Client: The target is a phosphatase from unclassified Caudoviricetes: MGSTVRLYQDIDCCLNASHNARAWRREGDDVNAGYCRGFASPRHDDNGAYVSDEDGYRKRPSFRMEWNERLIEALNELPVELVWTTTWREDARQVGTLMGVTLEPQRVLHPISGVTEFPSIDWKWAAIIQEQELDPSPFIAVDDEWDGVTRYKRDAIKALGGLLISPDPNLGMTPADIEKMKAYIAEHG

The starting minibinder is: RSIKEDFRDRAEYYYDNGQDRELRAALDEMERYLSDPENASQFTAQERRELRFFIRQLYELLRR

Here is the predicted structure of the unmutated complex.
């Protein structure tokens, strides 16, 4: 039995995407098949510091979240270790609960000290590589920005044996993406 | 444009164009630059760690 595949999962534009039903509709379905909405409020800033309501208060916005229950069902069936890799930071667990994610464990990957910003993909890239150097596993990294990074960054991930999934930010992850992930898991699991 | 930005732009250009010799030379140059304490002092300790991380990753890719 090989190592469990590790899934480095972003939320925004991957699970949270406004046109998700277009990807998950089947023939005969309603236009909004599987579409769900809700709200989440981050408690941490982009650096992962806890934001007090009163003392160092930053305005805590309430973000409209839009996901597809069919995507979440497919995700929950994957035999993977889930690692949230998202600017939601620790609040990713709140979002996962909202969307019905049941995968375990729900670890949160954090930036290497001093490597964080917009575009946020650079901190994710560095943190994934560092973790894989210290604790290698087969892995999948999902972020809509992977197709937009410089080539050497993508090549570095692939050289470690990782699979990159770069969804359309309007659709989020699609059934085709899930099939690529399943194929990778079957090959490496 | 800063020395860091110039280095990264050149390294990315050389990598994207398969110019392995030029890429290696640029990496070597930056390593030597950072080895001099006077030059290194232009960066925070954190920035130096980040630069060394990126340099190492590019060396790793060249070894492939």
């Amino acid at each position: 039995m090989g190592s469990t595949v590790r899934l480095y999962q972003d939320i925004d534009c991957c699970l949270n995407a406004s046109h998700n039903a277009r990807a998950w509709r089947r023939e005969g379905d309603d236009v909004n098949a599987g579409y769900c909405r809700g709200f989440a409020s981050p408690r941490h800033d982009d650096n992962g510091a806890y934001v007090s309501d009163e003392d160092g208060y930053r305005k805590r916005p309430s973000f409209r979240m839009e996901w597809n229950e069919r995507l979440i069902e497919a995700l929950n069936e994957l035999p993977v270790e889930l690692v949230w890799t998202t600017t939601w930071r620790e609040d990713a667990r709140q979002v996962g609960t909202l969307m019905g994610v049941t995968l375990e464990p729900q670890r949160v990957l954090h930036p290497i000290s001093g490597v964080t910003e917009f575009p946020s993909i650079d901190w994710k890239w560095a943190a994934i590589i560092q973790e894989q150097e210290l604790d290698p596993s087969p892995f999948i990294a999902v972020d809509d920005e992977w197709d937009g990074v410089t080539r050497y960054k993508r090549d570095a991930i692939k050289a470690l044996g990782g699979l990159l999934i770069s969804p359309d930010p309007n659709l989020g992850m699609t059934p085709a993406d899930i099939e690529k992930m399943k194929a990778y898991i079957a090959e490496h699991g | 444009r800063s020395i860091k930005e110039d280095f990264r732009d050149r390294a990315e250009y050389y990598y994207d164009n398969g110019q392995d010799r030029e890429l290696r030379a640029a990496l070597d140059e930056m390593e030597r630059y950072l080895s001099d304490p006077e030059n290194a002092s232009q960066f925070t300790a954190q920035e130096r760690r980040e630069l060394r991380f990126f340099i190492r990753q590019l060396y790793e890719l060249l070894r492939r």

Consultant: All structures and binding effects here are computed, and would need confirming by experiment.

Client: If the binder gets Leu58→Tyr, what happens to binding?

Consultant: Predicted binding decreases. Leu58, on the binder's fourth helix, rests against target Tyr152. With tyrosine there is no reliable pose, so the larger ring may fit poorly in this setting.

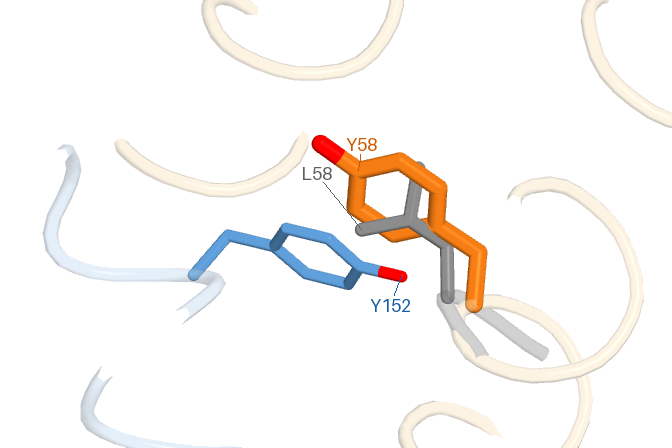
Leu58→Tyr beside target Tyr152, with the old side chain gray, the new one orange and target residues blue. Dashes in these pictures mark polar contacts in a single prediction; a bond that most other predictions lack is treated as absent in the text.

Client: Tell me plainly whether Gln57→Met helps or harms binding.

Consultant: It harms predicted binding. Gln57, also on the fourth helix, lies against target Trp125 and Ile129 and hydrogen-bonds to Glu133. Methionine yields no dependable pose, leaving the cause unclear.

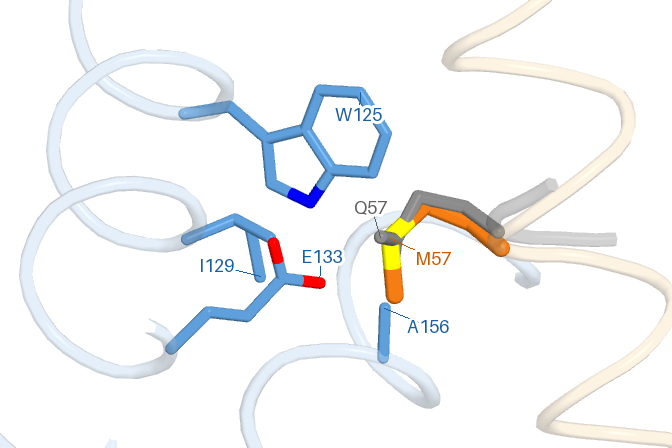
Gln57→Met with target Trp125, Ile129, Glu133 and Ala156.

Client: Does Gln57→Ile gain or lose affinity against the template, the best design so far?

Consultant: It gains predicted affinity and becomes the template. Isoleucine keeps the contact with target Trp125 but loses Ile129 and the hydrogen bond, while binder Glu60 comes near the target's like-charged Glu133. That bond appears dispensable, and a compact, branched hydrophobe may fit better than flexible methionine.

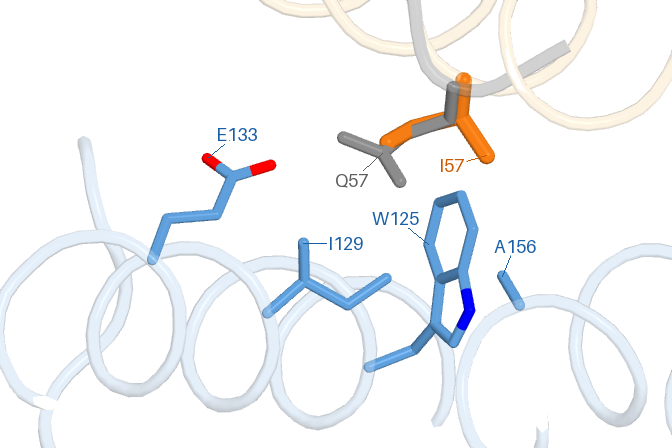
Gln57→Ile with target Trp125, Ile129, Glu133 and Ala156.

Client: Is the Glu50→Gln variant worse at binding than the template?

Consultant: No, it's predicted to be better, and it carries forward. This fourth-helix position goes from packing against target Phe118 to grazing Ile112 and Gln130. The binder shifts, its Glu12 gaining a salt bridge to target Lys153 while its Asp16 loses one to Arg151, so no single contact explains the gain.

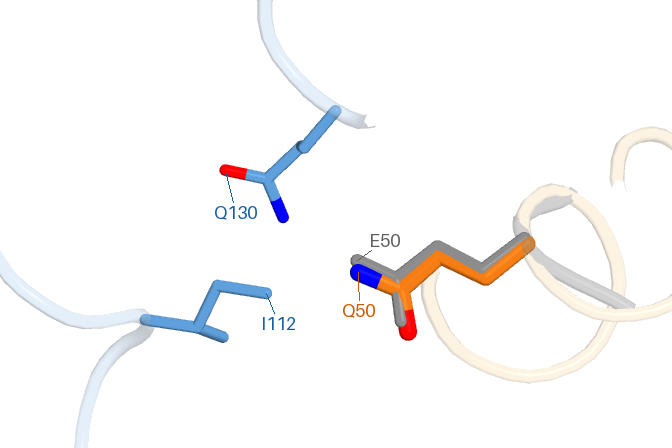
Glu50→Gln near target Ile112 and Gln130, with the old binder laid onto the new pose.

Client: What happens to binding with Asp16→Pro/Phe53→Tyr/Leu61→Ser?

Consultant: Predicted binding falls sharply, with no credible pose. In the template, Asp16 hydrogen-bonds to target Tyr152's backbone, Phe53 meets target Ile129, Glu133 and Leu160, and Leu61 meets target Tyr152 and Asp155. Proline could disturb the first helix, and the others add polarity at packing sites, but their effects can't be separated.

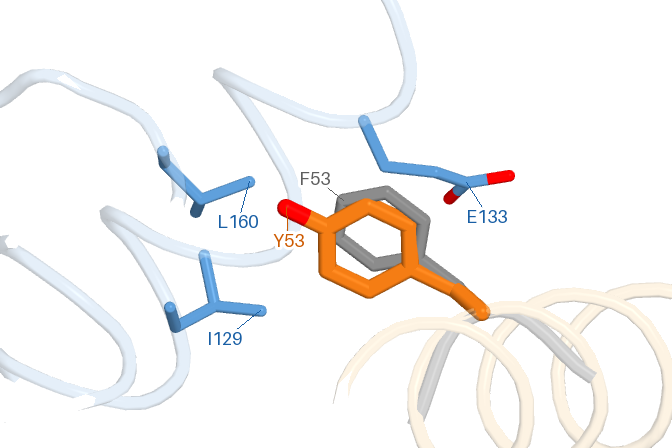
Phe53→Tyr with target Ile129, Glu133 and Leu160, the variant overlaid on the earlier pose.

Client: Does Leu58→Tyr help or harm on the current template?

Consultant: It harms modelled binding. Either residue contacts target Tyr152. Binder Phe54 trades that tyrosine for target Ile129, and binder Leu61 picks up target Ala159. The binder's two rings may compete for space.

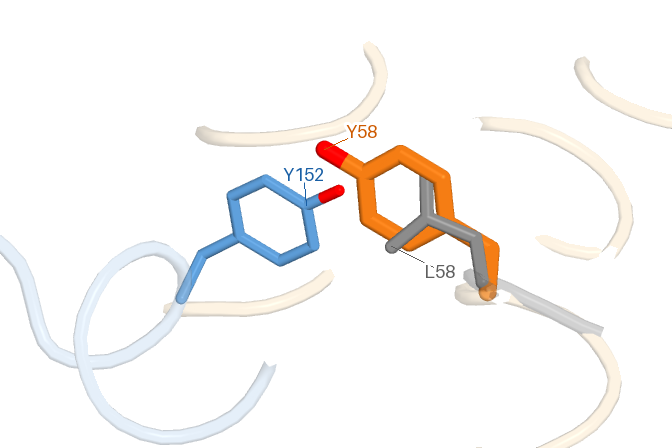
Leu58→Tyr beside target Tyr152.

Client: Explain whether Phe53→Met gains or loses affinity.

Consultant: It loses a great deal of predicted affinity. On the fourth helix, methionine retains target Glu133 and Leu160 but gives up Ile129. Binder Ile57 reaches that residue instead, and binder Gln46 hydrogen-bonds to target Gln130, yet neither seems to replace the broad aromatic face.

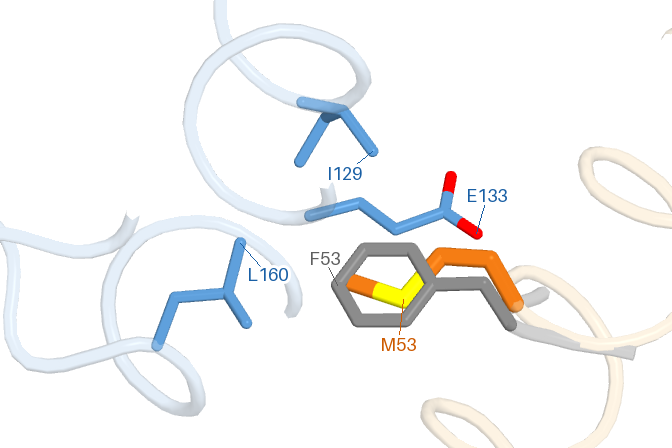
Phe53→Met with target Ile129, Glu133 and Leu160.

Client: Is Ala45→Glu/Gln46→Ser/Phe54→Met worse than the template?

Consultant: No, its computed binding is better, and all three fourth-helix changes carry forward. Where Gln46 only brushes target Ile112 and Gln130, serine hydrogen-bonds to target Gly114's backbone. Met54 contacts target Tyr152 as phenylalanine does, and position 45 has no lasting contact either way. Binder Arg56 also gains a salt bridge to target Glu133. No one change can take the credit.

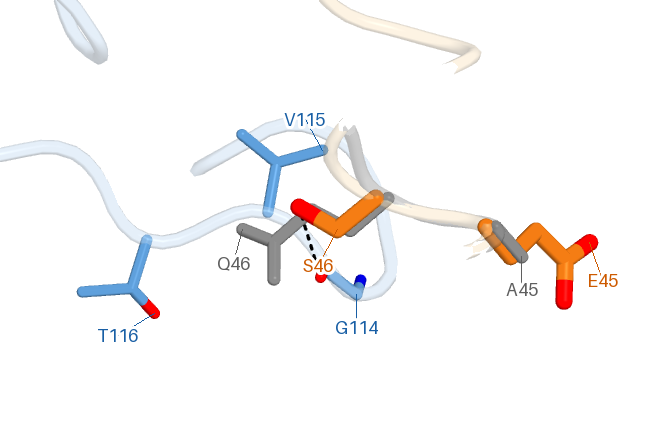
Gln46→Ser/Ala45→Glu with target Gly114, Val115 and Thr116, the old binder overlaid on the new pose.

Client: Suppose Tyr15→Ile/Phe53→Met goes in. What happens?

Consultant: Expected binding drops steeply, and no trustworthy pose emerges. Tyr15, on the binder's first helix, packs against target Arg151, Tyr152 and Asp155, with a hydrogen bond to Asp155 and a backbone one to Arg151. Binder Phe53 covers target Trp125, Ala126 and Ile129. Since Phe53→Met alone is already costly, Tyr15's share is uncertain.

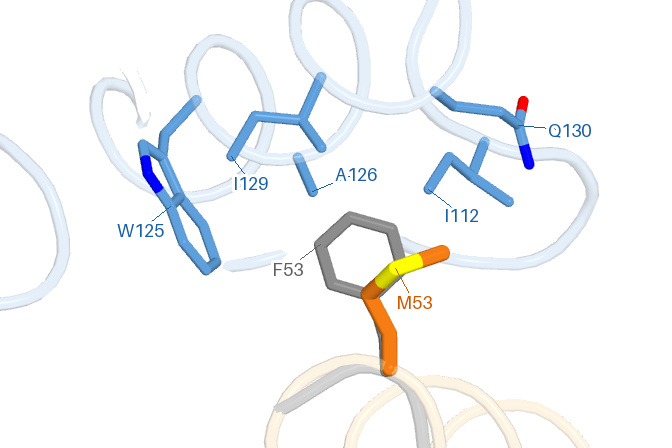
Phe53→Met with target Ile112, Trp125, Ala126, Ile129 and Gln130, the variant overlaid on the earlier pose.

Client: Plainly, does Ser46→Gln help or harm?

Consultant: Neither, really, in the predictions, so serine stays. Glutamine swaps the bond to target Gly114 for glancing contact with Ile112 and Gln130, and binder Arg49 replaces Arg56 in pairing with target Glu133. This reversal suggests Ser46 isn't the main source of the earlier gain.

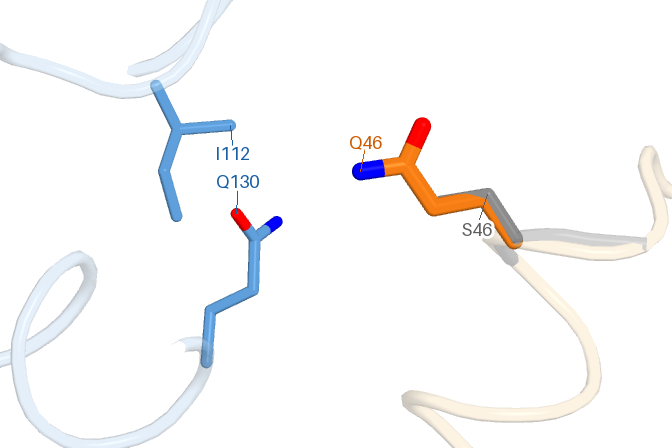
Ser46→Gln near target Ile112 and Gln130, the old binder overlaid on the new pose.

Client: Does Leu61→Lys gain or lose affinity?

Consultant: It loses predicted affinity heavily. Leu61, late in the fourth helix, nestles against target Tyr152, Asp155 and Ala156, whereas lysine gives no reliable pose. Despite the nearby aspartate, this spot seems to prefer nonpolar packing to a positive charge.

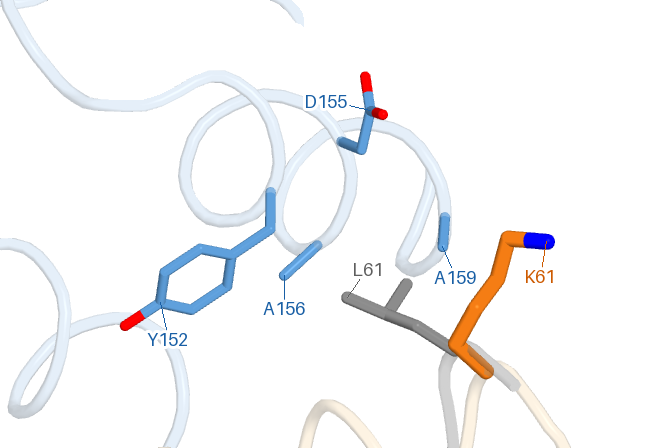
Leu61→Lys with target Tyr152, Asp155, Ala156 and Ala159.

Client: Is Arg1→Met/Ile57→Thr/Arg63→Ala worse at binding?

Consultant: Yes, it's predicted to be worse. Threonine touches target Trp125 and Tyr152 just as isoleucine does, and binder positions 1 and 63 make no stable contact before or after. A smaller, more polar residue may suit those rings less, though removing two positive charges could also matter.

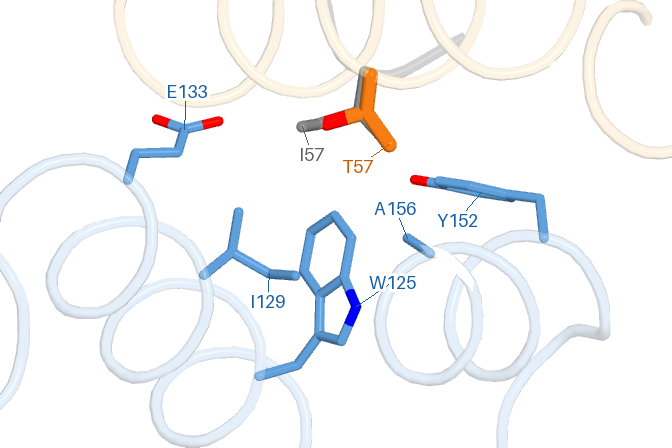
Ile57→Thr with target Trp125, Ile129, Glu133, Tyr152 and Ala156.

Client: What does introducing Arg49→Gly/Leu58→Tyr do to binding?

Consultant: Predicted binding increases, making this the template. On the fourth helix, Arg49's hydrogen bond to target Ser113's backbone gives way to glycine's light touch on Val115. Tyr58 keeps leucine's contact with target Tyr152, which binder Met54 leaves. Binder Phe53 gains target Ile112, and binder Ile57 gains target Ile129. Tyrosine alone hurts on earlier templates, so Gly49 or the intervening changes, such as Met54, may accommodate it.

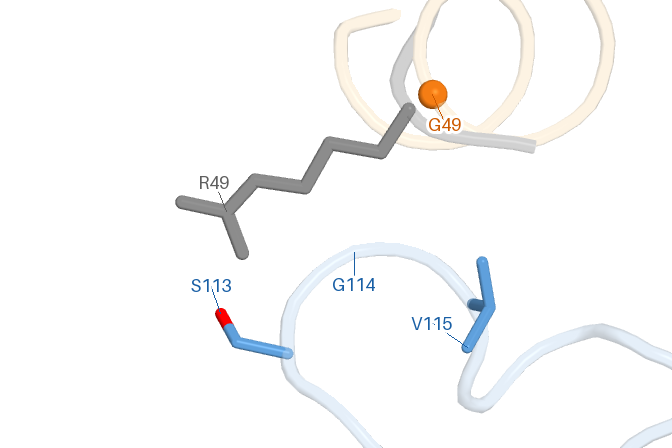
Arg49→Gly with target Ser113, Gly114 and Val115.

Client: Tell me whether Asp16→Asn/Glu31→Gln helps or harms.

Consultant: It harms computed binding. Asp16 makes a salt bridge and a backbone hydrogen bond with target Arg151, which neutral asparagine hardly reaches. Position 31, on the binder's second helix, has no persistent contact either way. The lost charge pair is a plausible cause, though not isolated.

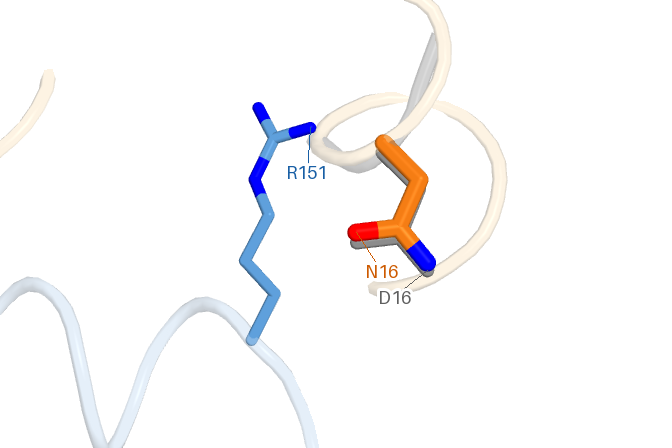
Asp16→Asn beside target Arg151.

Client: Does Asp16→Asn/Asp28→Arg gain or lose affinity?

Consultant: It loses a lot of predicted affinity. Asn16 bonds to target Tyr152's backbone instead of pairing with Arg151, and the binder shifts. Its Glu12 gains a salt bridge to target Lys153, but its Gln50 and Phe53 lose target Phe118 and Ile112, respectively. Second-helix position 28 has no steady partner before or after, so the contacts don't clearly explain the size of the drop.

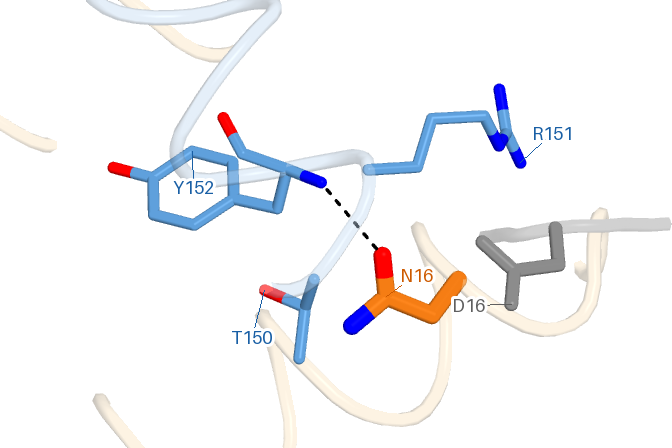
Asp16→Asn with target Thr150, Arg151 and Tyr152.

Client: Is Arg56→Lys/Leu61→Met worse than the template?

Consultant: Yes, far worse in the predictions, with no dependable pose. In the template's fourth helix, Arg56 pairs with target Glu133, and Leu61 sits against target Tyr152 and Asp155. The changes preserve charge and nonpolar character, so shape or reach may matter at either position or both.

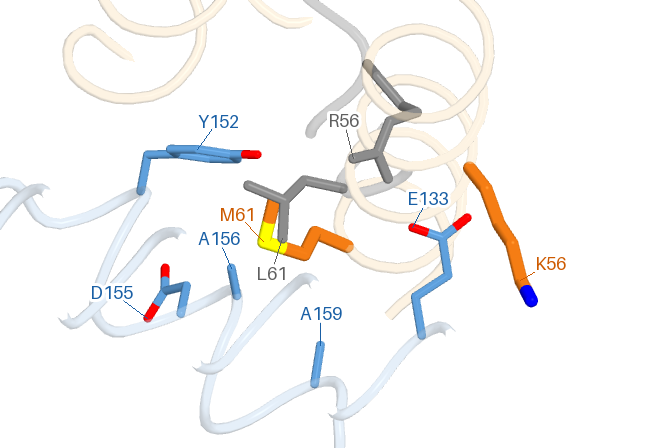
Arg56→Lys/Leu61→Met with target Glu133, Tyr152, Asp155, Ala156 and Ala159.

Client: Which design comes out best overall?

Consultant: The one carrying Ala45→Glu/Gln46→Ser/Arg49→Gly/Glu50→Gln/Phe54→Met/Gln57→Ile/Leu58→Tyr. Its interface is confidently modelled, and its predicted binding is far better than the starting design's.

Its sequence is: RSIKEDFRDRAEYYYDNGQDRELRAALDEMERYLSDPENASQFTESERGQLRFMIRIYYELLRR

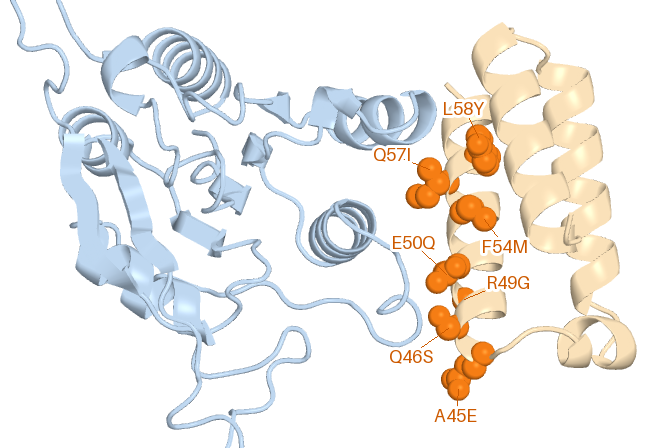
The final complex, with the target pale blue, the binder pale orange and side chains that differ from the start as orange spheres.

Client: What does this target want from a binder?

Consultant: The predictions favor a hydrophobic face on the fourth helix: aromatic Phe53 against target Ile112, Trp125, Ala126 and Ile129, branched Ile57 against target Trp125, Ile129 and Tyr152, and Leu61 against target Tyr152 and Asp155.

Around that face, they favor acidic Asp16 for target Arg151, Tyr15's ring and hydroxyl for target Asp155, and Arg56 for target Glu133, although the evidence for these comes from combined changes. On the binder, neutral glutamine is preferred to glutamate at 50, position 46 accepts serine or glutamine, and Tyr58 is favored only in company with other changes.

They argue against methionine at binder positions 53 or 57 and lysine at 61, and, less certainly, against threonine at 57 or removing the negative charge at 16.